# Binder variants against the valyl-tRNA synthetase modifier

Our target is the valyl-tRNA synthetase modifier.

Target sequence: MQKIALVLSLLLISGANASGDNMEESLKIAKSFCSTNAECIDILSLQLDGAYEDGVRASKSKSEWNVLINRKTKQLNNLCDKAPNTEICFDYRNRLLEQYMRGLTN

Starting minibinder: SNKFELLKVRIDNEKGRISITIKIMPGYLDTIEEIIYEKFGKPLEIEYEDDKTAILYFYDEDEDEEIDNSDDFSEEEKELISTFLNEDGSPLQ

Predicted complex (target, then binder):
């Protein structure tokens, strides 16, 4: 049961161009924040690709995009509360929102 | 989209606004506001940088309370991000 659920999650990730095409960009973005730290790159690239996938899923909603954008922005509001460098963290938050918008628009 | 292309998104915490910059594809300048209203809803303001670029402004509104934070980052995830994006930009091990 648990392994079946994990496989279904992977299949959802492999759906369409969202996983493959966007993951290359997500890795590039993650490297700009993480340099050569592999753990940082892995975590941030998955978060960035997840934001894109959230956008793709939200694009199927009947809601107007301003509502969806406000929802995502609120979900990101507290991301940087504990960051020692808010400028870098705000840049990352902007990139997450941009990935969401990329998914939402295509 | 073949009518516009997303260029950037910025969050202005001080003004409580979100700005979305779009490129207007050739031939759509005359209809772009109707397209914006249909897709995004009515923005607070549309600022044209030129005949190819517009900035859309929306409030970051608290009244969207039906919005659930199902995709919110946990406290553990926020701590992890702060570890990777510390003052010098170097991640911790």
């Amino acid at each position: 049961m648990q392994k079946i659920a994990l496989v279904l999650s992977l299949l959802l990730i492999s759906g369409a161009n969202a996983s493959g095409d966007n993951m290359e960009e997500s890795l590039k973005i993650a490297k700009s924040f993480c340099s050569t730290n592999a753990e940082c790159i892995d975590i941030l690239s998955l978060q960035l690709d997840g934001a894109y996938e959230d956008g793709v899923r939200a694009s199927k909603s009947k809601s107007e995009w301003n509502v969806l954008i406000n929802r995502k922005t609120k979900q990101l509001n507290n991301l940087c509360d504990k960051a020692p460098n808010t400028e870098i963290c705000f840049d990352y938050r902007n990139r997450l929102l941009e990935q969401y918008m990329r998914g939402l628009t295509n | 989209s073949n009518k516009f292309e997303l260029l950037k998104v910025r969050i202005d915490n001080e003004k409580g606004r979100i700005s979305i910059t779009i490129k207007i594809m050739p031939g759509y300048l005359d209809t772009i506001e109707e397209i914006i209203y249909e897709k995004f809803g009515k923005p607070l303001e549309i600022e044209y940088e030129d005949d190819k670029t517009a900035i859309l402004y929306f409030y970051d509104e608290d009244e969207d309370e039906e919005i659930d934070n199902s995709d919110d980052f946990s406290e553990e995830e926020k701590e992890l991000i702060s570890t990777f994006l510390n003052e010098d930009g170097s991640p911790l091990q």

Every structure and outcome here is computed rather than measured.

## 1. Leu85 to Tyr

We begin in a binder loop, changing Leu85 to Tyr. The leucine rests against the target's Phe33, Ile88, Cys89 and Tyr92. For this mutation, the model expects binding to hold. Tyrosine hydrogen-bonds to the Phe33 backbone but leaves Cys89 and Tyr92, perhaps an even trade. The starting design remains the running best.

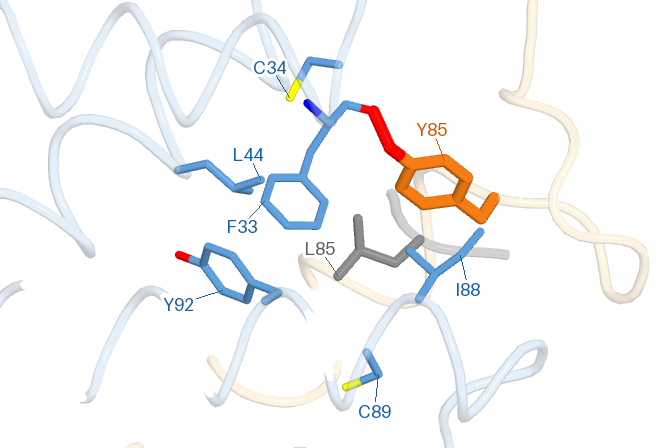
Leu85 to Tyr, with the old side chain gray, the new one orange, and target residues including Phe33, Ile88 and Tyr92 blue. In every panel, a dashed line is a polar contact in that particular model; the text follows the consensus of the predictions, so the two can differ.

## 2. Lys78 to Arg

Lys78, in the binder's second helix, touches the target's Asn78 and Leu79. The modeled complex suggests that arginine here does not change binding. It keeps the same partners, probably because both side chains are long and positive. We stay with lysine.

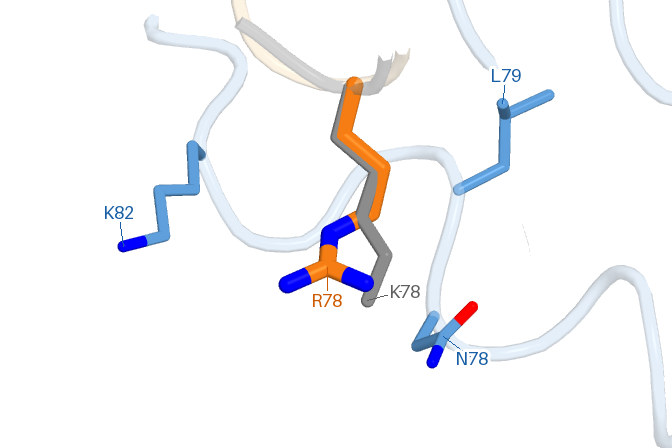
Lys78 to Arg, beside target Asn78, Leu79 and Lys82.

## 3. Ile11 to Val

On the binder's first strand, Ile11 meets the target's Thr73, Arg93 and Leu97. In the valine variant, predicted recognition of the target improves, and this becomes the running best. Valine keeps Thr73, gives up the other packing and gains a backbone hydrogen bond to target Asn94. A smaller side chain may let the strand settle closer.

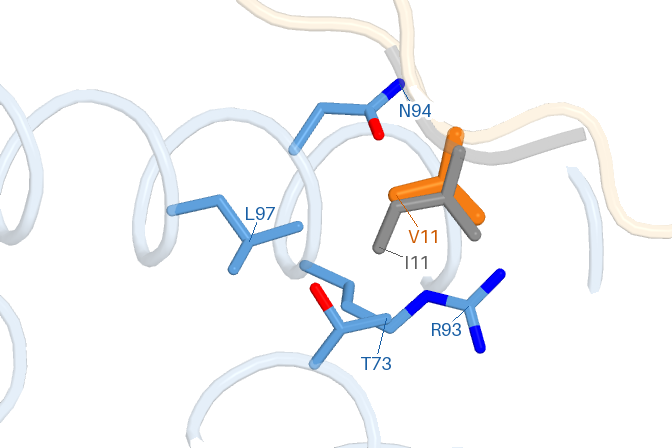
Ile11 to Val, with target Thr73, Arg93, Asn94 and Leu97.

## 4. Phe73 to Tyr and Ser74 to Asp

In a binder loop, Phe73 touches the target's Gln47, Leu76, Leu79 and Leu96, while Ser74 has no lasting partner. If they become tyrosine and aspartate, binding is likely to be comparable. The ring retains Leu76 and Leu79, which may be enough, and the aspartate stays unengaged. We keep neither.

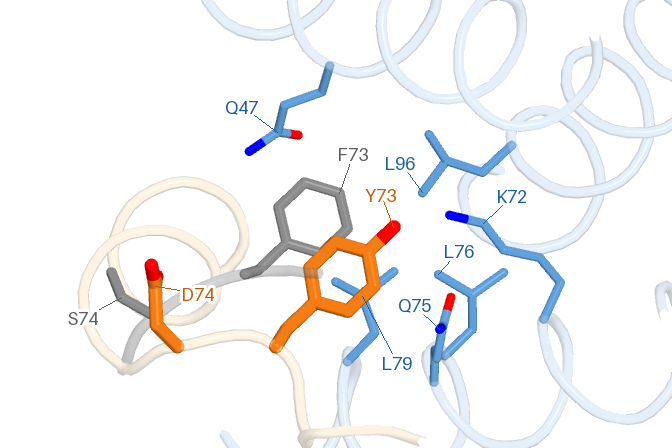
Phe73 to Tyr and Ser74 to Asp, with target Gln47, Leu76, Leu79 and Leu96.

## 5. Phe40 to Val

Phe40, in the binder's first helix, lies against the target's Trp65, Ile69 and Met101, and its backbone hydrogen-bonds to Asn66. We put in valine, and predicted affinity worsens. Of those partners, only Trp65 remains. Valine is probably too short to fill the ring's place, so phenylalanine stays.

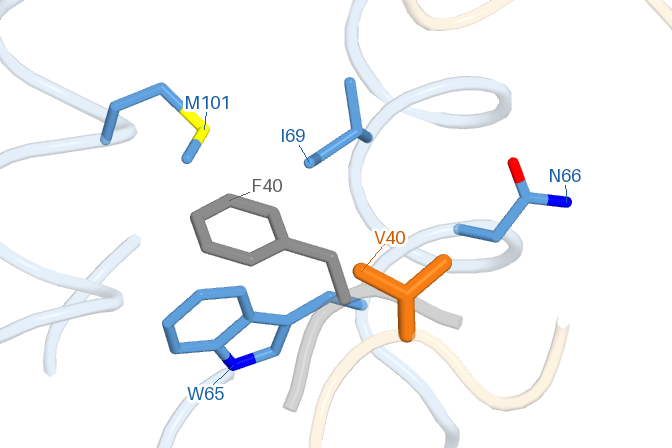
Phe40 to Val, with target Trp65, Asn66, Ile69 and Met101.

## 6. Lys39 to Tyr

Next door, binder Lys39 leans on target Trp65, and their backbones share a hydrogen bond. Swapping in tyrosine is expected to leave a weaker binder. Tyrosine still touches Trp65, but that bond disappears, as do those from binder Phe40 to target Asn66. The bulky ring may displace the end of the helix. We keep lysine.

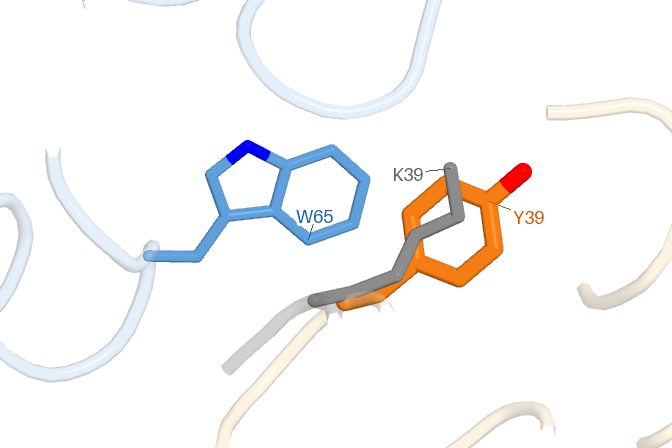
Lys39 to Tyr, beside target Trp65.

## 7. Val9 to Thr

Back on the binder's first strand, Val9 sits against the target's Leu97, Glu98 and Met101, with a backbone hydrogen bond to Glu98. For threonine, the model expects binding to fall. It cannot place this variant reliably, so we have no contacts to read. Threonine has nearly valine's shape, which suggests its hydroxyl suits this greasy patch poorly. Valine stays.

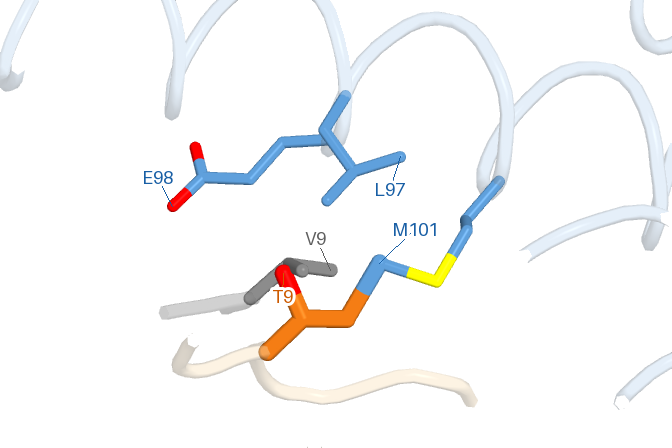
Val9 to Thr, with target Leu97, Glu98 and Met101.

## 8. Phe40 to Leu and Asp68 to Lys

Here binder Phe40, seated against the target's Trp65, Ile69 and Met101, becomes leucine. Binder Asp68, a loop residue grazing target Gln75, becomes lysine. The modeled complex suggests that the pair loosens binding, so we set it aside.

Leucine keeps Trp65 and a backbone bond with target Asn66 but loses Ile69 and Met101, and the lysine finds no regular partner. Lost packing is a plausible cause, though this variant cannot separate the mutations.

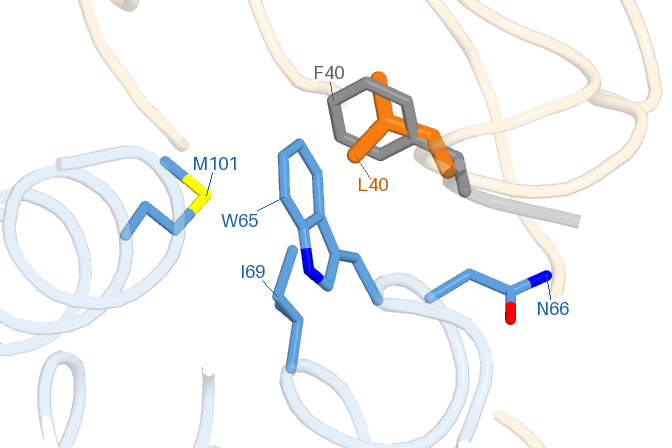
Phe40 to Leu, with target Trp65, Asn66, Ile69 and Met101.

## 9. Phe40 to Met and Asp60 to Asn

Now methionine replaces that same ring beside target Trp65, and asparagine replaces binder Asp60, a loop residue salt-bridged to target Lys74. In this variant, predicted recognition is poorer than in the running best.

Methionine reaches only Trp65, and asparagine just brushes the target's Asn70 and Thr73. Trp65 also loses its contact with binder Phe4 and its backbone bond with binder Lys39. That patch may be loosening, but we cannot blame either mutation alone, and we keep neither.

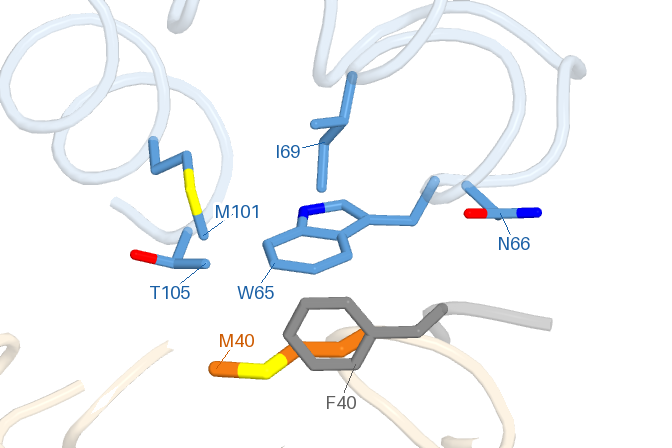
Phe40 to Met, with target Trp65, Asn66, Ile69 and Met101.

## 10. Val9 to Pro

We return to binder Val9, among the target's Leu97, Glu98 and Met101. If it becomes proline, binding is likely to be far poorer. No trustworthy arrangement of the complex emerges. Proline lacks a backbone amide hydrogen and constrains the chain, so it may distort the strand. The running best stands.

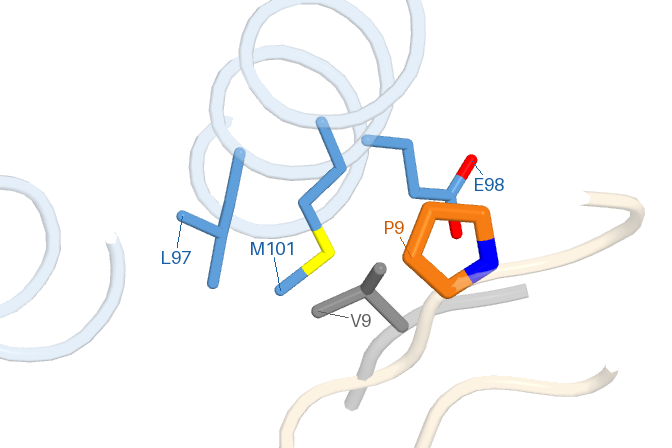
Val9 to Pro, with target Leu97, Glu98 and Met101.

## 11. Gln93 to Asp

Gln93, at the binder's C-terminus, has no consistent contact with the target. We make it aspartate, and predicted affinity is maintained. Aspartate finds no partner either, so its charge probably matters little here. We leave the glutamine.

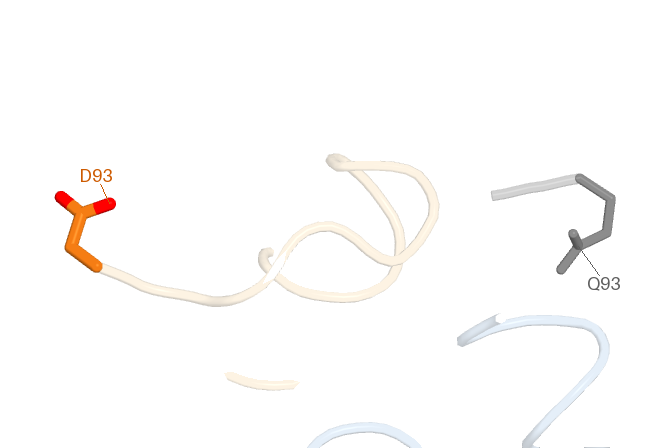
Gln93 to Asp, with the old binder overlaid on the new pose and no target residue near enough to draw.

## 12. Ile81 to Thr

In the binder's second helix, Ile81 touches the target's Gln47, Leu79 and Tyr92. Swapping in threonine is predicted to leave an equally good binder. Threonine keeps Tyr92 and hydrogen-bonds to Gln47, which may offset losing Leu79. We do not carry it forward.

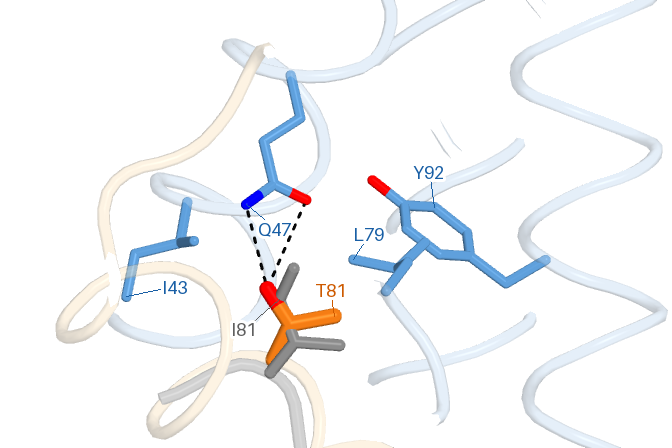
Ile81 to Thr, with target Ile43, Gln47, Leu79 and Tyr92.

## 13. Phe40 to Tyr and Glu61 to Leu

This variant adds a hydroxyl to binder Phe40, whose target partners are Trp65, Asn66, Ile69 and Met101. It also puts leucine at binder Glu61, a loop residue skimming target Asn70 and Lys74. For the pair, the model expects binding to fall.

Leucine meets the target's Asn66, Val67 and Asn70, but tyrosine engages only Trp65, and binder Lys39 loses hold of that tryptophan. The hydroxyl may shift the ring, although either mutation could be responsible. Both are dropped.

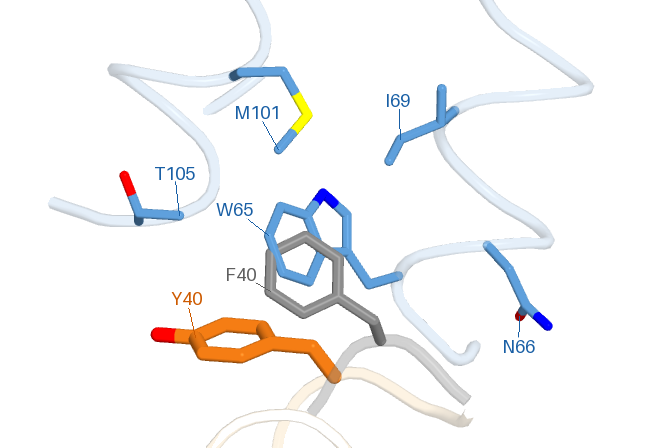
Phe40 to Tyr, with target Trp65, Asn66, Ile69 and Met101.

## 14. Asp60 to Lys

Binder Asp60 forms a salt bridge with target Lys74, and we now reverse its charge. The modeled complex suggests that lysine tightens binding greatly, giving us a new running best.

The bridge is gone, and the lysine only grazes the target's Asn70, Thr73 and Asn77, so its own contacts do not explain the gain. But notice its neighbors: binder Ile18 now touches Asn70, and the backbones of binder Tyr59 and Glu61 hydrogen-bond to it. The loop may have found a better seat.

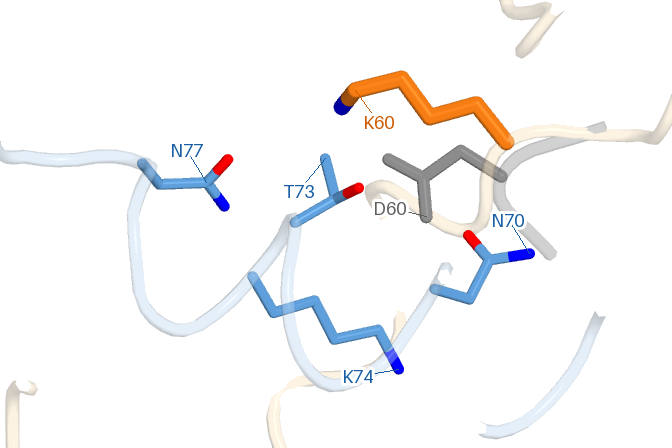
Asp60 to Lys, with target Asn70, Thr73, Lys74 and Asn77.

## 15. Val11 to Met

Binder Val11 touches target Thr73 and bonds through its backbone to target Asn94. In the methionine variant, predicted recognition is poorer. Methionine adds the target's Leu76, Arg93 and Leu97, yet binder Ile18 leaves target Asn70, and binder Lys39 loses its backbone bond with target Trp65. As with isoleucine, extra bulk may prop the surfaces apart. Valine stays.

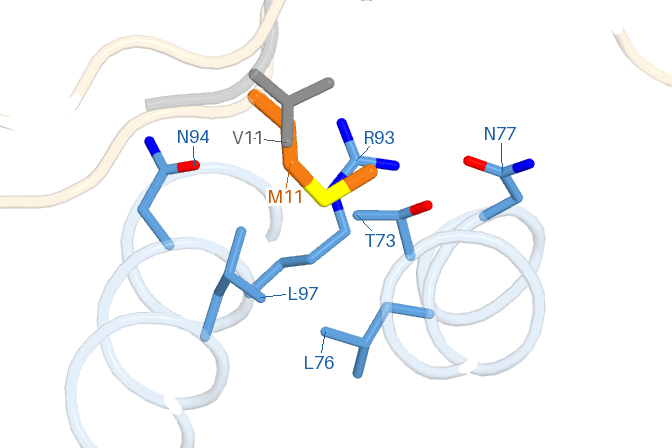
Val11 to Met, with target Thr73, Leu76, Arg93, Asn94 and Leu97.

## 16. Phe73 to Tyr

Binder Phe73 still lies among the target's Gln47, Leu76, Leu79 and Leu96. If it alone becomes tyrosine, binding is likely to be comparable. All those contacts persist, suggesting room for a hydroxyl but no reward for it. We retain phenylalanine.

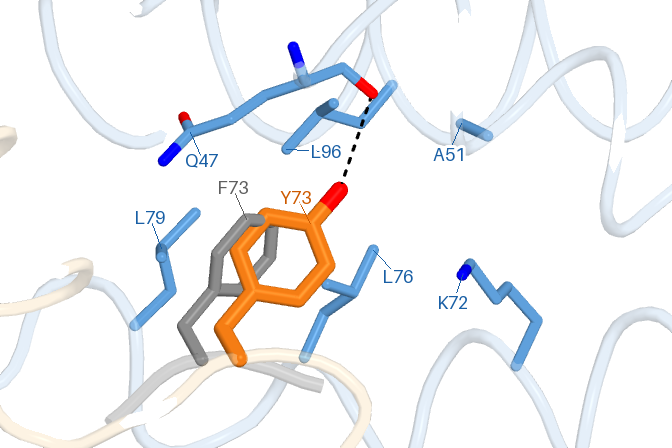
Phe73 to Tyr, with target Gln47, Leu76, Leu79 and Leu96.

## 17. Phe40 to Leu

In the running best, binder Phe40 contacts the target's Trp65 and Met101, with backbone bonds to Asn66. We try leucine by itself, and predicted affinity worsens sharply. Leucine holds only Trp65, and binder Lys39 comes away from that residue. With the mutation isolated, we can infer that the phenyl ring helps position this end of the helix, and we keep it.

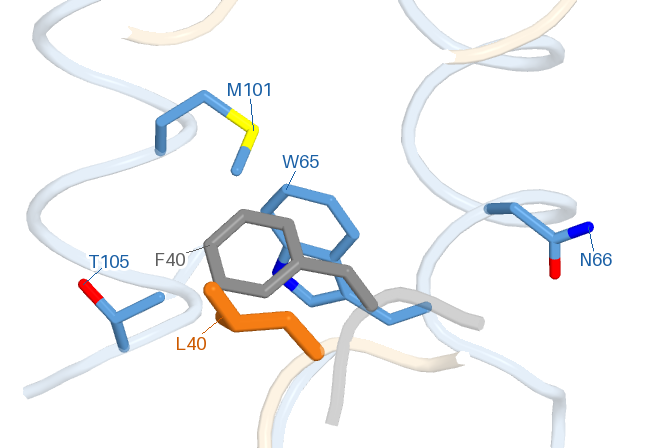
Phe40 to Leu, with target Trp65, Asn66, Met101 and Thr105.

## 18. Leu6 to Val and Ile81 to Phe

Leu6, on the binder's first strand, touches target Glu98 and Met101, while binder Ile81 touches target Gln47 and Tyr92. Swapping in valine and phenylalanine, respectively, is predicted to give a stronger binder, and both enter the running best.

Valine keeps only Met101, and phenylalanine makes no lasting contact. Elsewhere, binder Ser1 and Asp88 gain backbone bonds to target Thr105 and Asn85, respectively, and binder Val11 reaches target Arg93. The binder may be reseating itself, but we cannot credit either mutation alone.

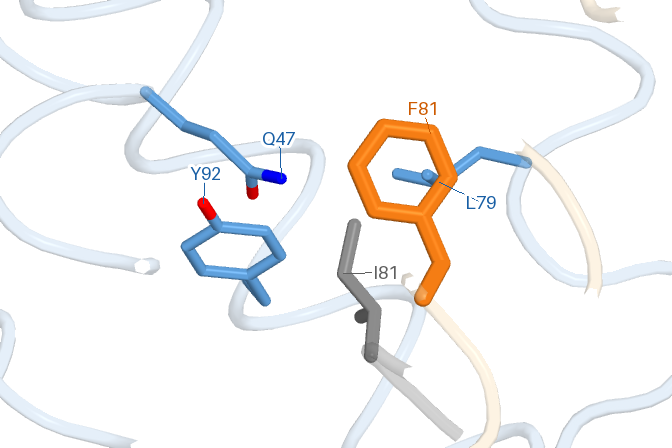
Ile81 to Phe, with target Gln47, Leu79 and Tyr92.

## 19. Phe4 to Ile

Phe4, on the binder's first strand, rests on the target's Trp65 and Thr105. For isoleucine, the model expects binding to hold. It scarcely reaches either partner, so this packing probably contributes little. The running best is unchanged.

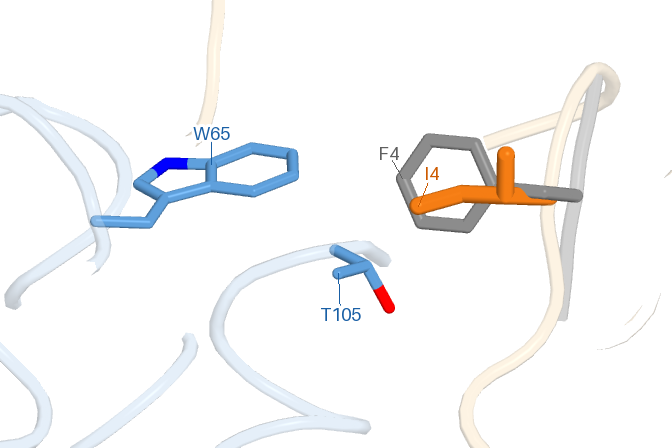
Phe4 to Ile, beside target Trp65 and Thr105.

## What the predictions favor

The best design overall carries Leu6 to Val, Ile11 to Val, Asp60 to Lys and Ile81 to Phe, and is predicted to bind far better than the start.

Its sequence: SNKFEVLKVRVDNEKGRISITIKIMPGYLDTIEEIIYEKFGKPLEIEYEDDKTAILYFYKEDEDEEIDNSDDFSEEEKELFSTFLNEDGSPLQ

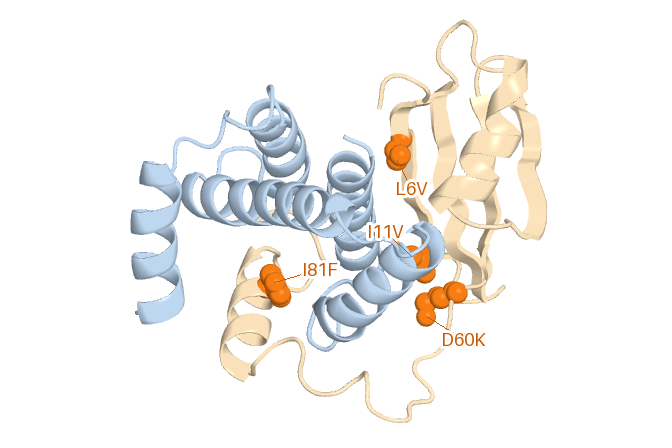
The whole final complex, with the target pale blue, the binder pale orange and side chains that differ from the start as orange spheres.

So what does this target want? The predictions favor a binder anchored by its first strand and the end of its first helix. That means valine at position 9 against target Leu97 and Met101, and a compact valine at 11 beside target Thr73. It also means binder Lys39 and Phe40 against target Trp65, with their backbones bonded to that residue and its neighbor Asn66. At binder position 60, lysine is preferred to aspartate, even at the cost of a salt bridge, and binder Val6 and Phe81 are favored as a pair.

Binder positions 4, 73, 74, 78, 85 and 93 appear tolerant of the mutations tried. The predictions argue against threonine or proline at 9, extra bulk at 11, tyrosine at 39 and giving up phenylalanine at 40.